# Building a better helix-on-helix binder for a viral globin-like domain

## The starting design and how it sits

The target is a globin family profile domain-containing protein known from a viral metagenome, and the sequence used here may be only one domain of it. The binder is a minibinder of 63 residues. Every structure and every outcome below was computed from the modelled interface, and none was tested in the lab.

Target sequence: MSETDILIEFKTSLINFFDELIDQFPNEGDLIVIRIFLKDQIPIKDIMDIFLLKINKDDQHLKKMVKERNESFFLDHNIFDSLGRDRINHFKKIWRSGNLDQEDKLVIWKWVDLFIHISDKYVKAKNP

Starting design: MSEEEERLEKKAEAMSIYFERQAEASDEFLRLADSGNYTEEDLEDFERVMDALKEEYREEVSQ

Predicted starting complex, target first:
Amino acid sequence: MSETDILIEFKTSLINFFDELIDQFPNEGDLIVIRIFLKDQIPIKDIMDIFLLKINKDDQHLKKMVKERNESFFLDHNIFDSLGRDRINHFKKIWRSGNLDQEDKLVIWKWVDLFIHISDKYVKAKNP
Amino acid sequence: MSEEEERLEKKAEAMSIYFERQAEASDEFLRLADSGNYTEEDLEDFERVMDALKEEYREEVSQ
Repeated sequence: MSETDILIEFKTSLINFFDELIDQFPNEGDLIVIRIFLKDQIPIKDIMDIFLLKINKDDQHLKKMVKERNESFFLDHNIFDSLGRDRINHFKKIWRSGNLDQEDKLVIWKWVDLFIHISDKYVKAKNP
Repeated sequence: MSEEEERLEKKAEAMSIYFERQAEASDEFLRLADSGNYTEEDLEDFERVMDALKEEYREEVSQ
């Protein structure tokens, strides 16, 4: 599988994730703005490069915390911090407010697992 | 390794600034669309702003 094919998979998966969030929270304009950014504004390679930087930092500490489903760490050091502090603070409020039940949170965790998996494929394709 | 990390940190900062500026433009346009008062000129202005921000970002990270 080529690097380009894996980047397409990453982009498609991210857009699908935010489409699911928008379906559940149709009045959250922040989600629509993020989707526009991912689809039309930013090269997906830049998103992947920064994702890999964050996930591999500190001996893959973030990866370990995601495996443990560590909410406190994830909300403070999440992999999408580059999408603006105000948007991230709003997401933290939604997460903590109880607007997401345990099933919703599990779905989000499984999406994060998928993004990490795709990033691992990307690294293997770059270093055959 | 620290050189590559530094380069990526600069790219992340540039992307964050770019996202915030495009988000402001998107918020303004979504507000107009929600009110029902937007025109074809408003759409053209929005697209022009978004293209300008994209070019600023590409120039910033190409250094």

Two binder helices do the work. Helix 1 supplies most of the contacts. Near its start, L8 and E9 sit by the target's L53, and K11 pairs with the acidic D46 and D49. In its middle, M15, Y18 and F19 cover a greasy patch that includes the target's F37, I42 and I50. Further along, S26 rests on V33 and D27 forms a salt bridge with R87. Helix 2 adds a smaller set: M50 and K54 lie against the target's Q41, and Y57 reaches I42 and D46.

## The greasy middle of helix 1

Problem: M15 sits mid-helix 1, its long, flexible side chain packed among F37, I42, I47 and I50 of the target. The swap is M15I. Does it make this binder a better binder?

Solution: Yes, the prediction is a better one, and M15I joins the working design. I15 still packs on F37, I42 and I50, and it touches D46 in place of I47. Isoleucine is stiffer than methionine and just as greasy, which may suit this pocket, though the contacts alone hardly explain the gain.

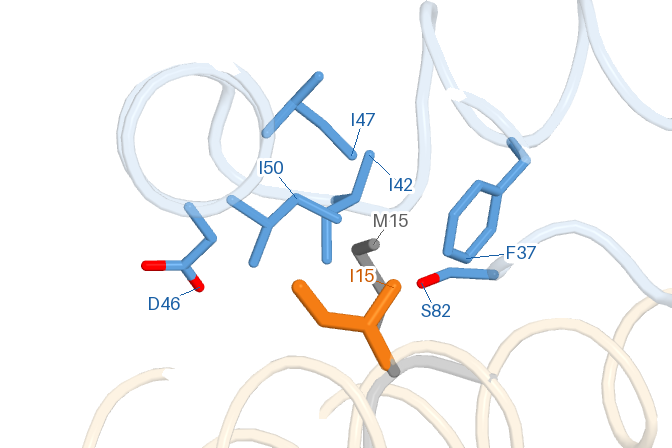
M15I, with the old side chain in gray, the new one in orange and the target's F37, I42, D46, I47, I50 and S82 in blue. Throughout, dashed lines are the polar contacts of just the one model drawn; a bond that most other predictions lack is treated as absent in the text.

Problem: F19, one turn further along, packs its ring on the target's V33, I34, F37, L83 and R87. On helix 2, Y57 packs on I42 and hydrogen-bonds to D46. Suppose F19L and Y57E were introduced together. What would happen to binding?

Solution: It would probably weaken, and by a lot; the working design stays as it was. The model no longer places the complex reliably, so the new contacts can't be read. Losing an aromatic ring and setting a negative charge near the target's D46 could both hurt, but this design can't separate them.

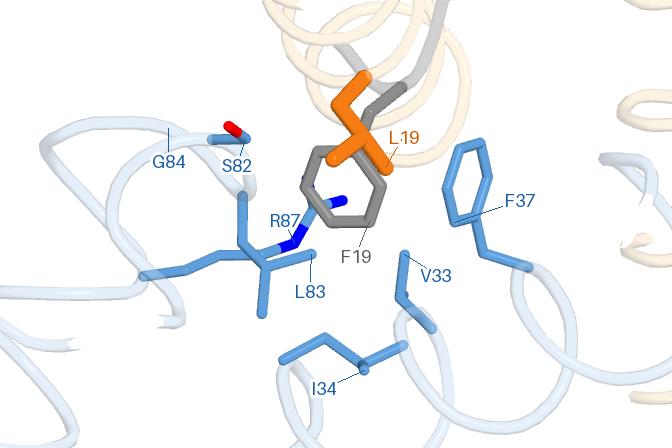
F19L, shown with the target's V33, I34, F37, S82, L83, G84 and R87.

Problem: Now F19L comes alone, with Y57 left in place. The same ring contacts with V33, I34, F37, L83 and R87 are at stake. Does the swap improve complementarity with the target?

Solution: No, binding is predicted to be far worse, and F19 stays. L19 keeps only F37 and L83, and the binder's D27 loses its salt bridge with R87. The likely reason is size: leucine is too small to cover what the phenylalanine ring covered.

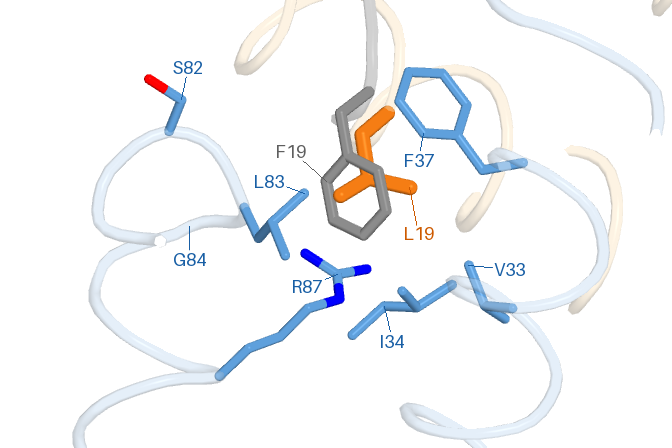
F19L as a single swap, beside the target's V33, I34, F37, S82, L83, G84 and R87.

## The far end of helix 1, and helix 2

Problem: A23 lies one turn past F19, and its small side chain only grazes the target's V33 and R87. The swap is A23I. Does filling that space with a larger greasy group make a better binder?

Solution: No, a far worse one by prediction, so A23 remains. I23 does pack on V33 and R87, but F19 loses its contact with R87, D27 loses its salt bridge there, and Y18 loses its side-chain hydrogen bond to Q41. The added bulk probably pushes useful neighbors out of place.

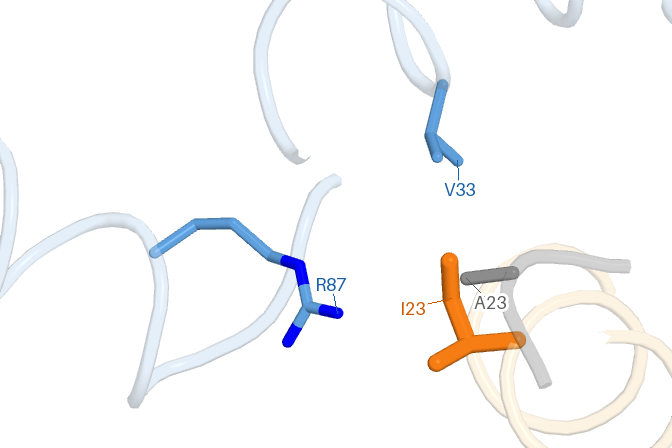
A23I, with the target's V33 and R87.

Problem: Four swaps arrive together: Y18F, M50A, K54R and Y57N. Y18 packs on F37, Q41 and I42 and hydrogen-bonds to Q41, both side chain and backbone. On helix 2, M50 packs on Q41, K54 packs there too and hydrogen-bonds to the backbone of D40, and Y57 touches I42 and D46. What would happen to binding?

Solution: It would likely weaken greatly, and none of the four is carried forward. The model gives no pose firm enough to read contacts from. Y18F removes a hydroxyl that was hydrogen-bonding, and M50A and Y57N shrink side chains, but the blame can't be divided among them.

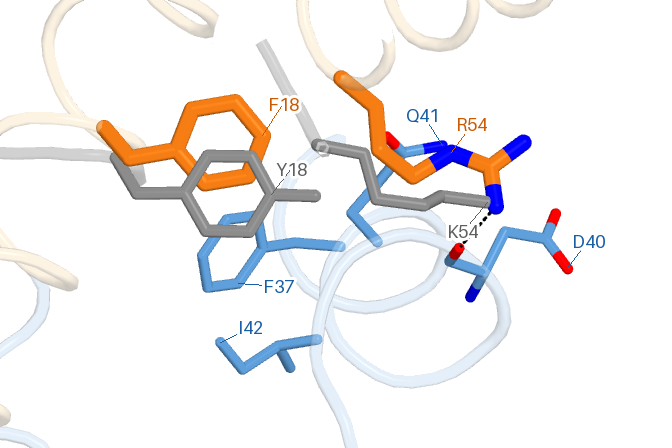
Y18F and K54R, near the target's F37, D40, Q41 and I42.

Problem: K54R is now tried by itself. K54, on helix 2, packs on the target's Q41 and hydrogen-bonds to the backbone of D40. Does arginine improve complementarity here?

Solution: No, binding is predicted to be about the same, and the working design keeps lysine. R54 trades the old contacts for a hydrogen bond to the Q41 side chain. Both residues are long and positively charged, so one polar contact probably makes up for the other.

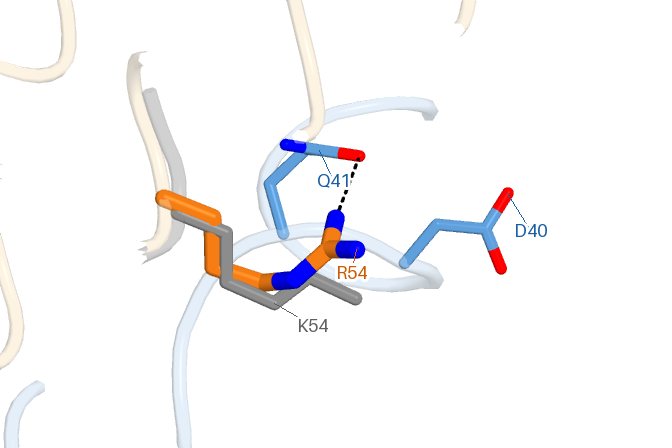
K54R, with the target's D40 and Q41.

## Around positions 12, 22 and 23

Problem: A12 sits on helix 1 between K11 and I15, packed on the target's I50. The swap is A12V, a slightly larger greasy side chain. Does it make this binder a better binder?

Solution: No, a worse one is expected, and A12 stays. V12 still packs on I50 but gains no new partner. Meanwhile E9 loses its contact with L53 and its salt bridge with the target's K57, and S16 loses S82. The extra bulk seems to cost the neighbors more than it brings.

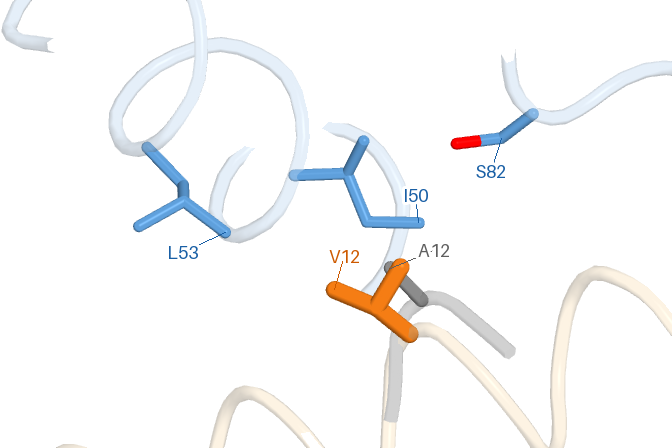
A12V, with the target's I50, L53 and S82.

Problem: The same position is tried with a charge, alongside a second swap: A12D and Q22N. A12 packs on I50, while Q22, further along helix 1, packs on F37. Suppose both were introduced. What would happen to binding?

Solution: It would likely improve, and both swaps join the working design. D12 keeps I50 and adds a salt bridge with the target's K54 and a hydrogen bond to S82. N22 keeps F37 and adds packing and a hydrogen bond to Q41. New polar partners on both sides offer a plausible reason, though the two swaps aren't separated.

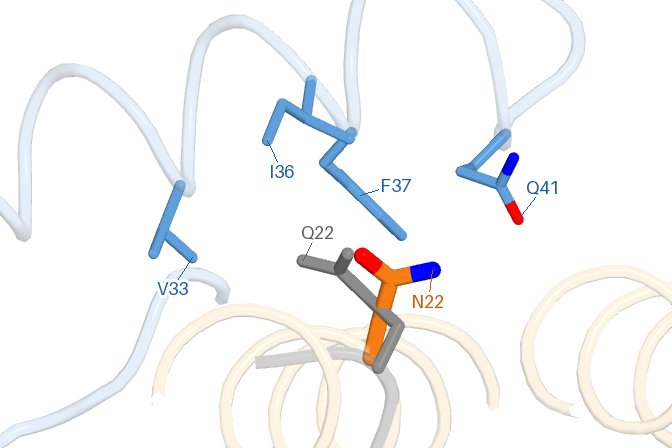
Q22N, beside the target's V33, I36, F37 and Q41.

Problem: With D12 and N22 in place, A23I gets another look. A23 still only brushes the target's V33 and R87. Does isoleucine improve complementarity in this new setting?

Solution: No, binding is predicted to be worse, and alanine stays. I23 packs on V33 and R87 as before, but F19 loses V33, N22 loses its packing on Q41, and D27 again loses its salt bridge with R87. Bulk at this spot still appears to disturb the residues around it.

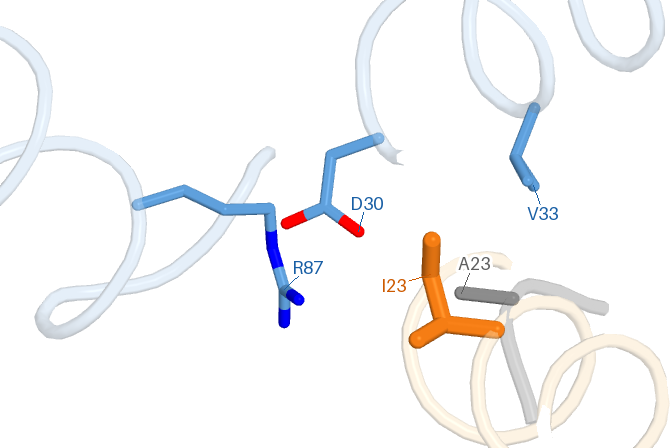
A23I in the updated working design, with the target's D30, V33 and R87.

## Charges on helix 1 and contacts on helix 2

Problem: Four swaps come together: K11M, D12A, S26H and K54R. K11 packs on D46 and I50 and forms salt bridges with D46 and D49. D12 packs on I50, pairs with the target's K54 and hydrogen-bonds to S82. S26 rests on V33, and the binder's K54 contacts D40 and Q41. Do these swaps make a better binder?

Solution: No, the prediction is a worse one, and all four are dropped. M11 touches only D46 and A12 only I50, so the salt bridges at both positions vanish. H26 packs on V33 and I36, and R54 hydrogen-bonds to Q41. Losing paired charges fits the result, but the swaps weren't tested separately here.

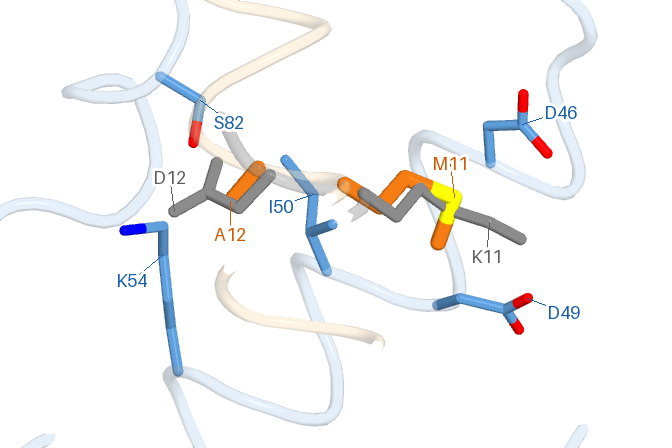
K11M and D12A, near the target's D46, D49, I50, K54 and S82.

Problem: On helix 2, K54 packs on the target's Q41 and hydrogen-bonds to the backbone of D40. The swap is K54L, which removes the charge. What would happen to binding?

Solution: It would probably weaken a great deal, so lysine stays. L54 still packs on Q41, but the hydrogen bond is gone. At the start of helix 1, L8 and E9 both lose L53, and E9 loses its salt bridge with K57. A greasy side chain can't replace the polar contact, which may be part of the reason; the distant changes are harder to explain.

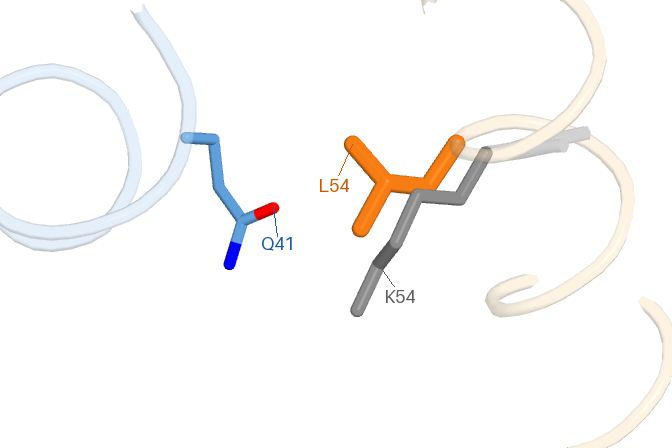
K54L, with the old binder laid onto the new pose and the target's Q41.

Problem: Another group of four: E9V, E20D, S26H and M50L. E9 packs on L53 and pairs with the target's K57. E20, on helix 1 beside F19, forms a salt bridge with R87. S26 packs on V33, and M50, on helix 2, packs on Q41. Do these swaps improve complementarity?

Solution: Yes, binding is predicted to improve, and all four join the working design. V9 and L50 now make only light contact with L53 and Q41. D20 packs on R85, though it lies near the like-charged D86, and H26 packs on V33 and I36. A23 gains packing and a backbone hydrogen bond to R85, and D27 forms a salt bridge with R85. The new contacts around R85 may outweigh the losses, but no single swap can claim the credit.

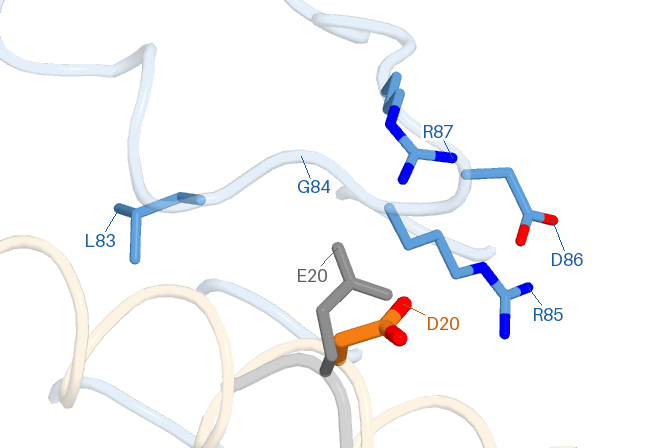
E20D, with the target's L83, G84, R85, D86 and R87.

## Helix 1 from end to end

Problem: E3, near the binder's start, has no steady contact with the target. F19 now packs on V33, I34, F37, L83 and G84. The swaps are E3A and F19L. Do they make this binder a better binder?

Solution: No, a worse one by prediction, and neither is kept. A3 touches nothing either. L19 holds I34, F37 and L83 and picks up R87, but loses V33 and G84. S16 and Y18 each gain a hydrogen bond, which evidently isn't enough. The smaller side chain at 19 is the likelier weak point, although the pair doesn't prove it.

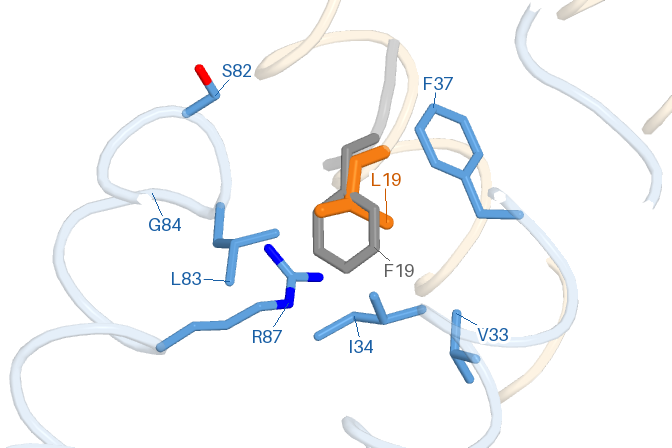
F19L, from the design that also carries E3A, with the target's V33, I34, F37, S82, L83, G84 and R87.

Problem: L8 lies near the start of helix 1, packed on the target's D49 and L53. Suppose L8Y were introduced, a larger side chain with a hydroxyl. What would happen to binding?

Solution: It would probably weaken sharply, so leucine remains. Y8 keeps L53 but loses D49, D12 loses its packing on I50, and A23 loses its contacts with R85. The bulky ring likely fits poorly where the compact leucine sat.

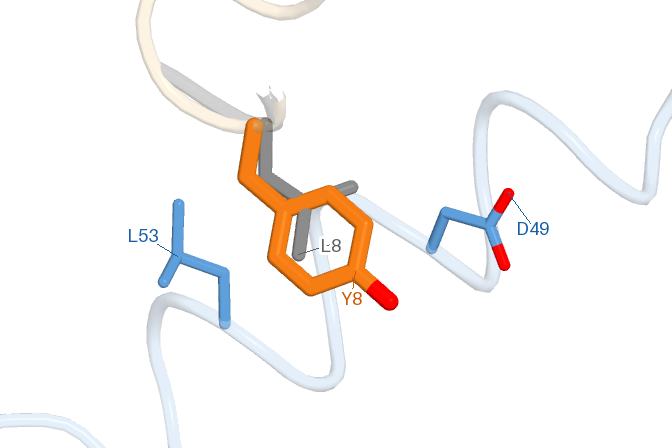
L8Y, with the target's D49 and L53.

Problem: F19L returns alone, with E3 untouched. F19 packs on V33, I34, F37, L83 and G84. Does leucine improve complementarity in the current working design?

Solution: No, binding is again predicted to be worse, and F19 stays. L19 loses V33 and G84 while gaining R87, and A23 loses its backbone hydrogen bond to R85. I15 and S16 pick up contacts, but they don't rescue the design. Leucine's smaller size remains the simplest explanation.

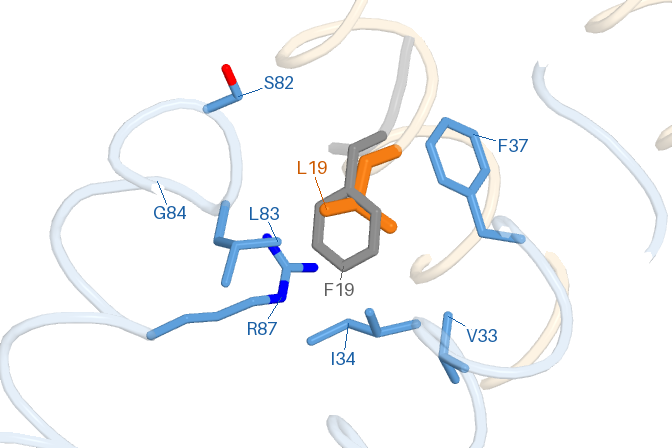
F19L alone, with the target's V33, I34, F37, S82, L83, G84 and R87.

Problem: Four swaps together: Y18Q, A23E, E24W and L50S. Y18 packs on F37 and Q41 and hydrogen-bonds to the backbone of Q41. A23 packs on R85 and hydrogen-bonds to it through its own backbone. E24 and L50 barely reach R85 and Q41. Do these swaps make a better binder?

Solution: No, a far worse one is predicted, and none is kept. Q18 packs on F37 and I42 and hydrogen-bonds to the Q41 side chain. E23 gains a salt bridge with R87 but sits near the like-charged D30, and its link to R85 is gone. W24 finds no steady partner. Losing the tyrosine ring and crowding position 23 may both contribute; the group doesn't say which matters most.

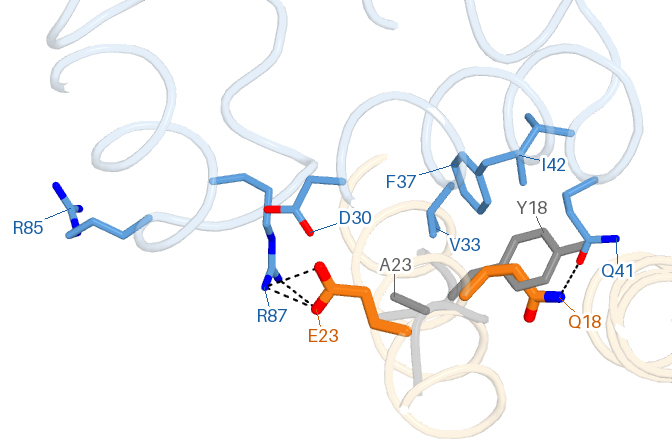
Y18Q and A23E, with the target's D30, V33, F37, Q41, I42, R85 and R87.

The best design overall is therefore the working design carrying E9V, A12D, M15I, E20D, Q22N, S26H and M50L. It is predicted to be far better than the starting design.

Final design: MSEEEERLVKKDEAISIYFDRNAEAHDEFLRLADSGNYTEEDLEDFERVLDALKEEYREEVSQ

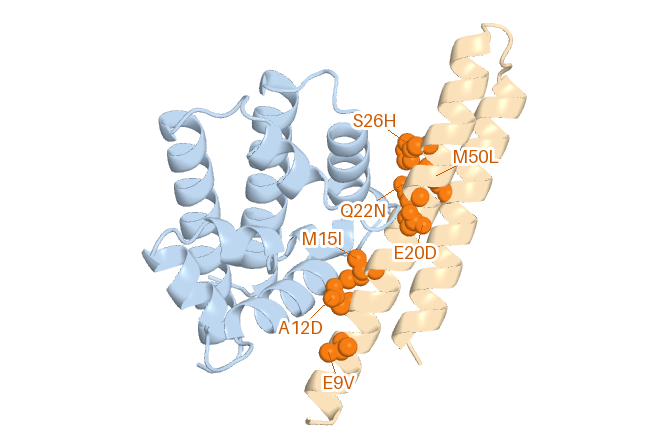
The whole final complex, with the target in pale blue, the binder in pale orange and the side chains that differ from the start as orange spheres.

## What this target wants from a binder

The predictions favor a helix 1 with a greasy stripe and well-placed charges beside it. Position 19 carries much of the interface and wants a large aromatic side chain: leucine lost each time it was tried, including twice alone. Position 15 favors isoleucine over methionine, against the target's I42 and I50. Position 8 favors leucine, and tyrosine there is best avoided.

Position 23 should stay small, since isoleucine lost in two different settings. Position 12 shows that the kind of side chain matters as well as its size: valine did worse than alanine, while aspartate, which can pair with the target's K54, came in with an improvement shared with N22. Lysine at 11 faces D46 and D49, so a positive charge makes sense there, though its removal was tested only in a group.

On helix 2, position 54 wants a long, positively charged side chain. Lysine and arginine look equivalent, and leucine is to be avoided. Tyrosines at 18 and 57 make polar and greasy contacts at once and seem worth keeping, but they were changed only alongside other swaps. The same doubt covers the gains at 9, 20, 26 and 50, which are best treated as a set until each is tried alone.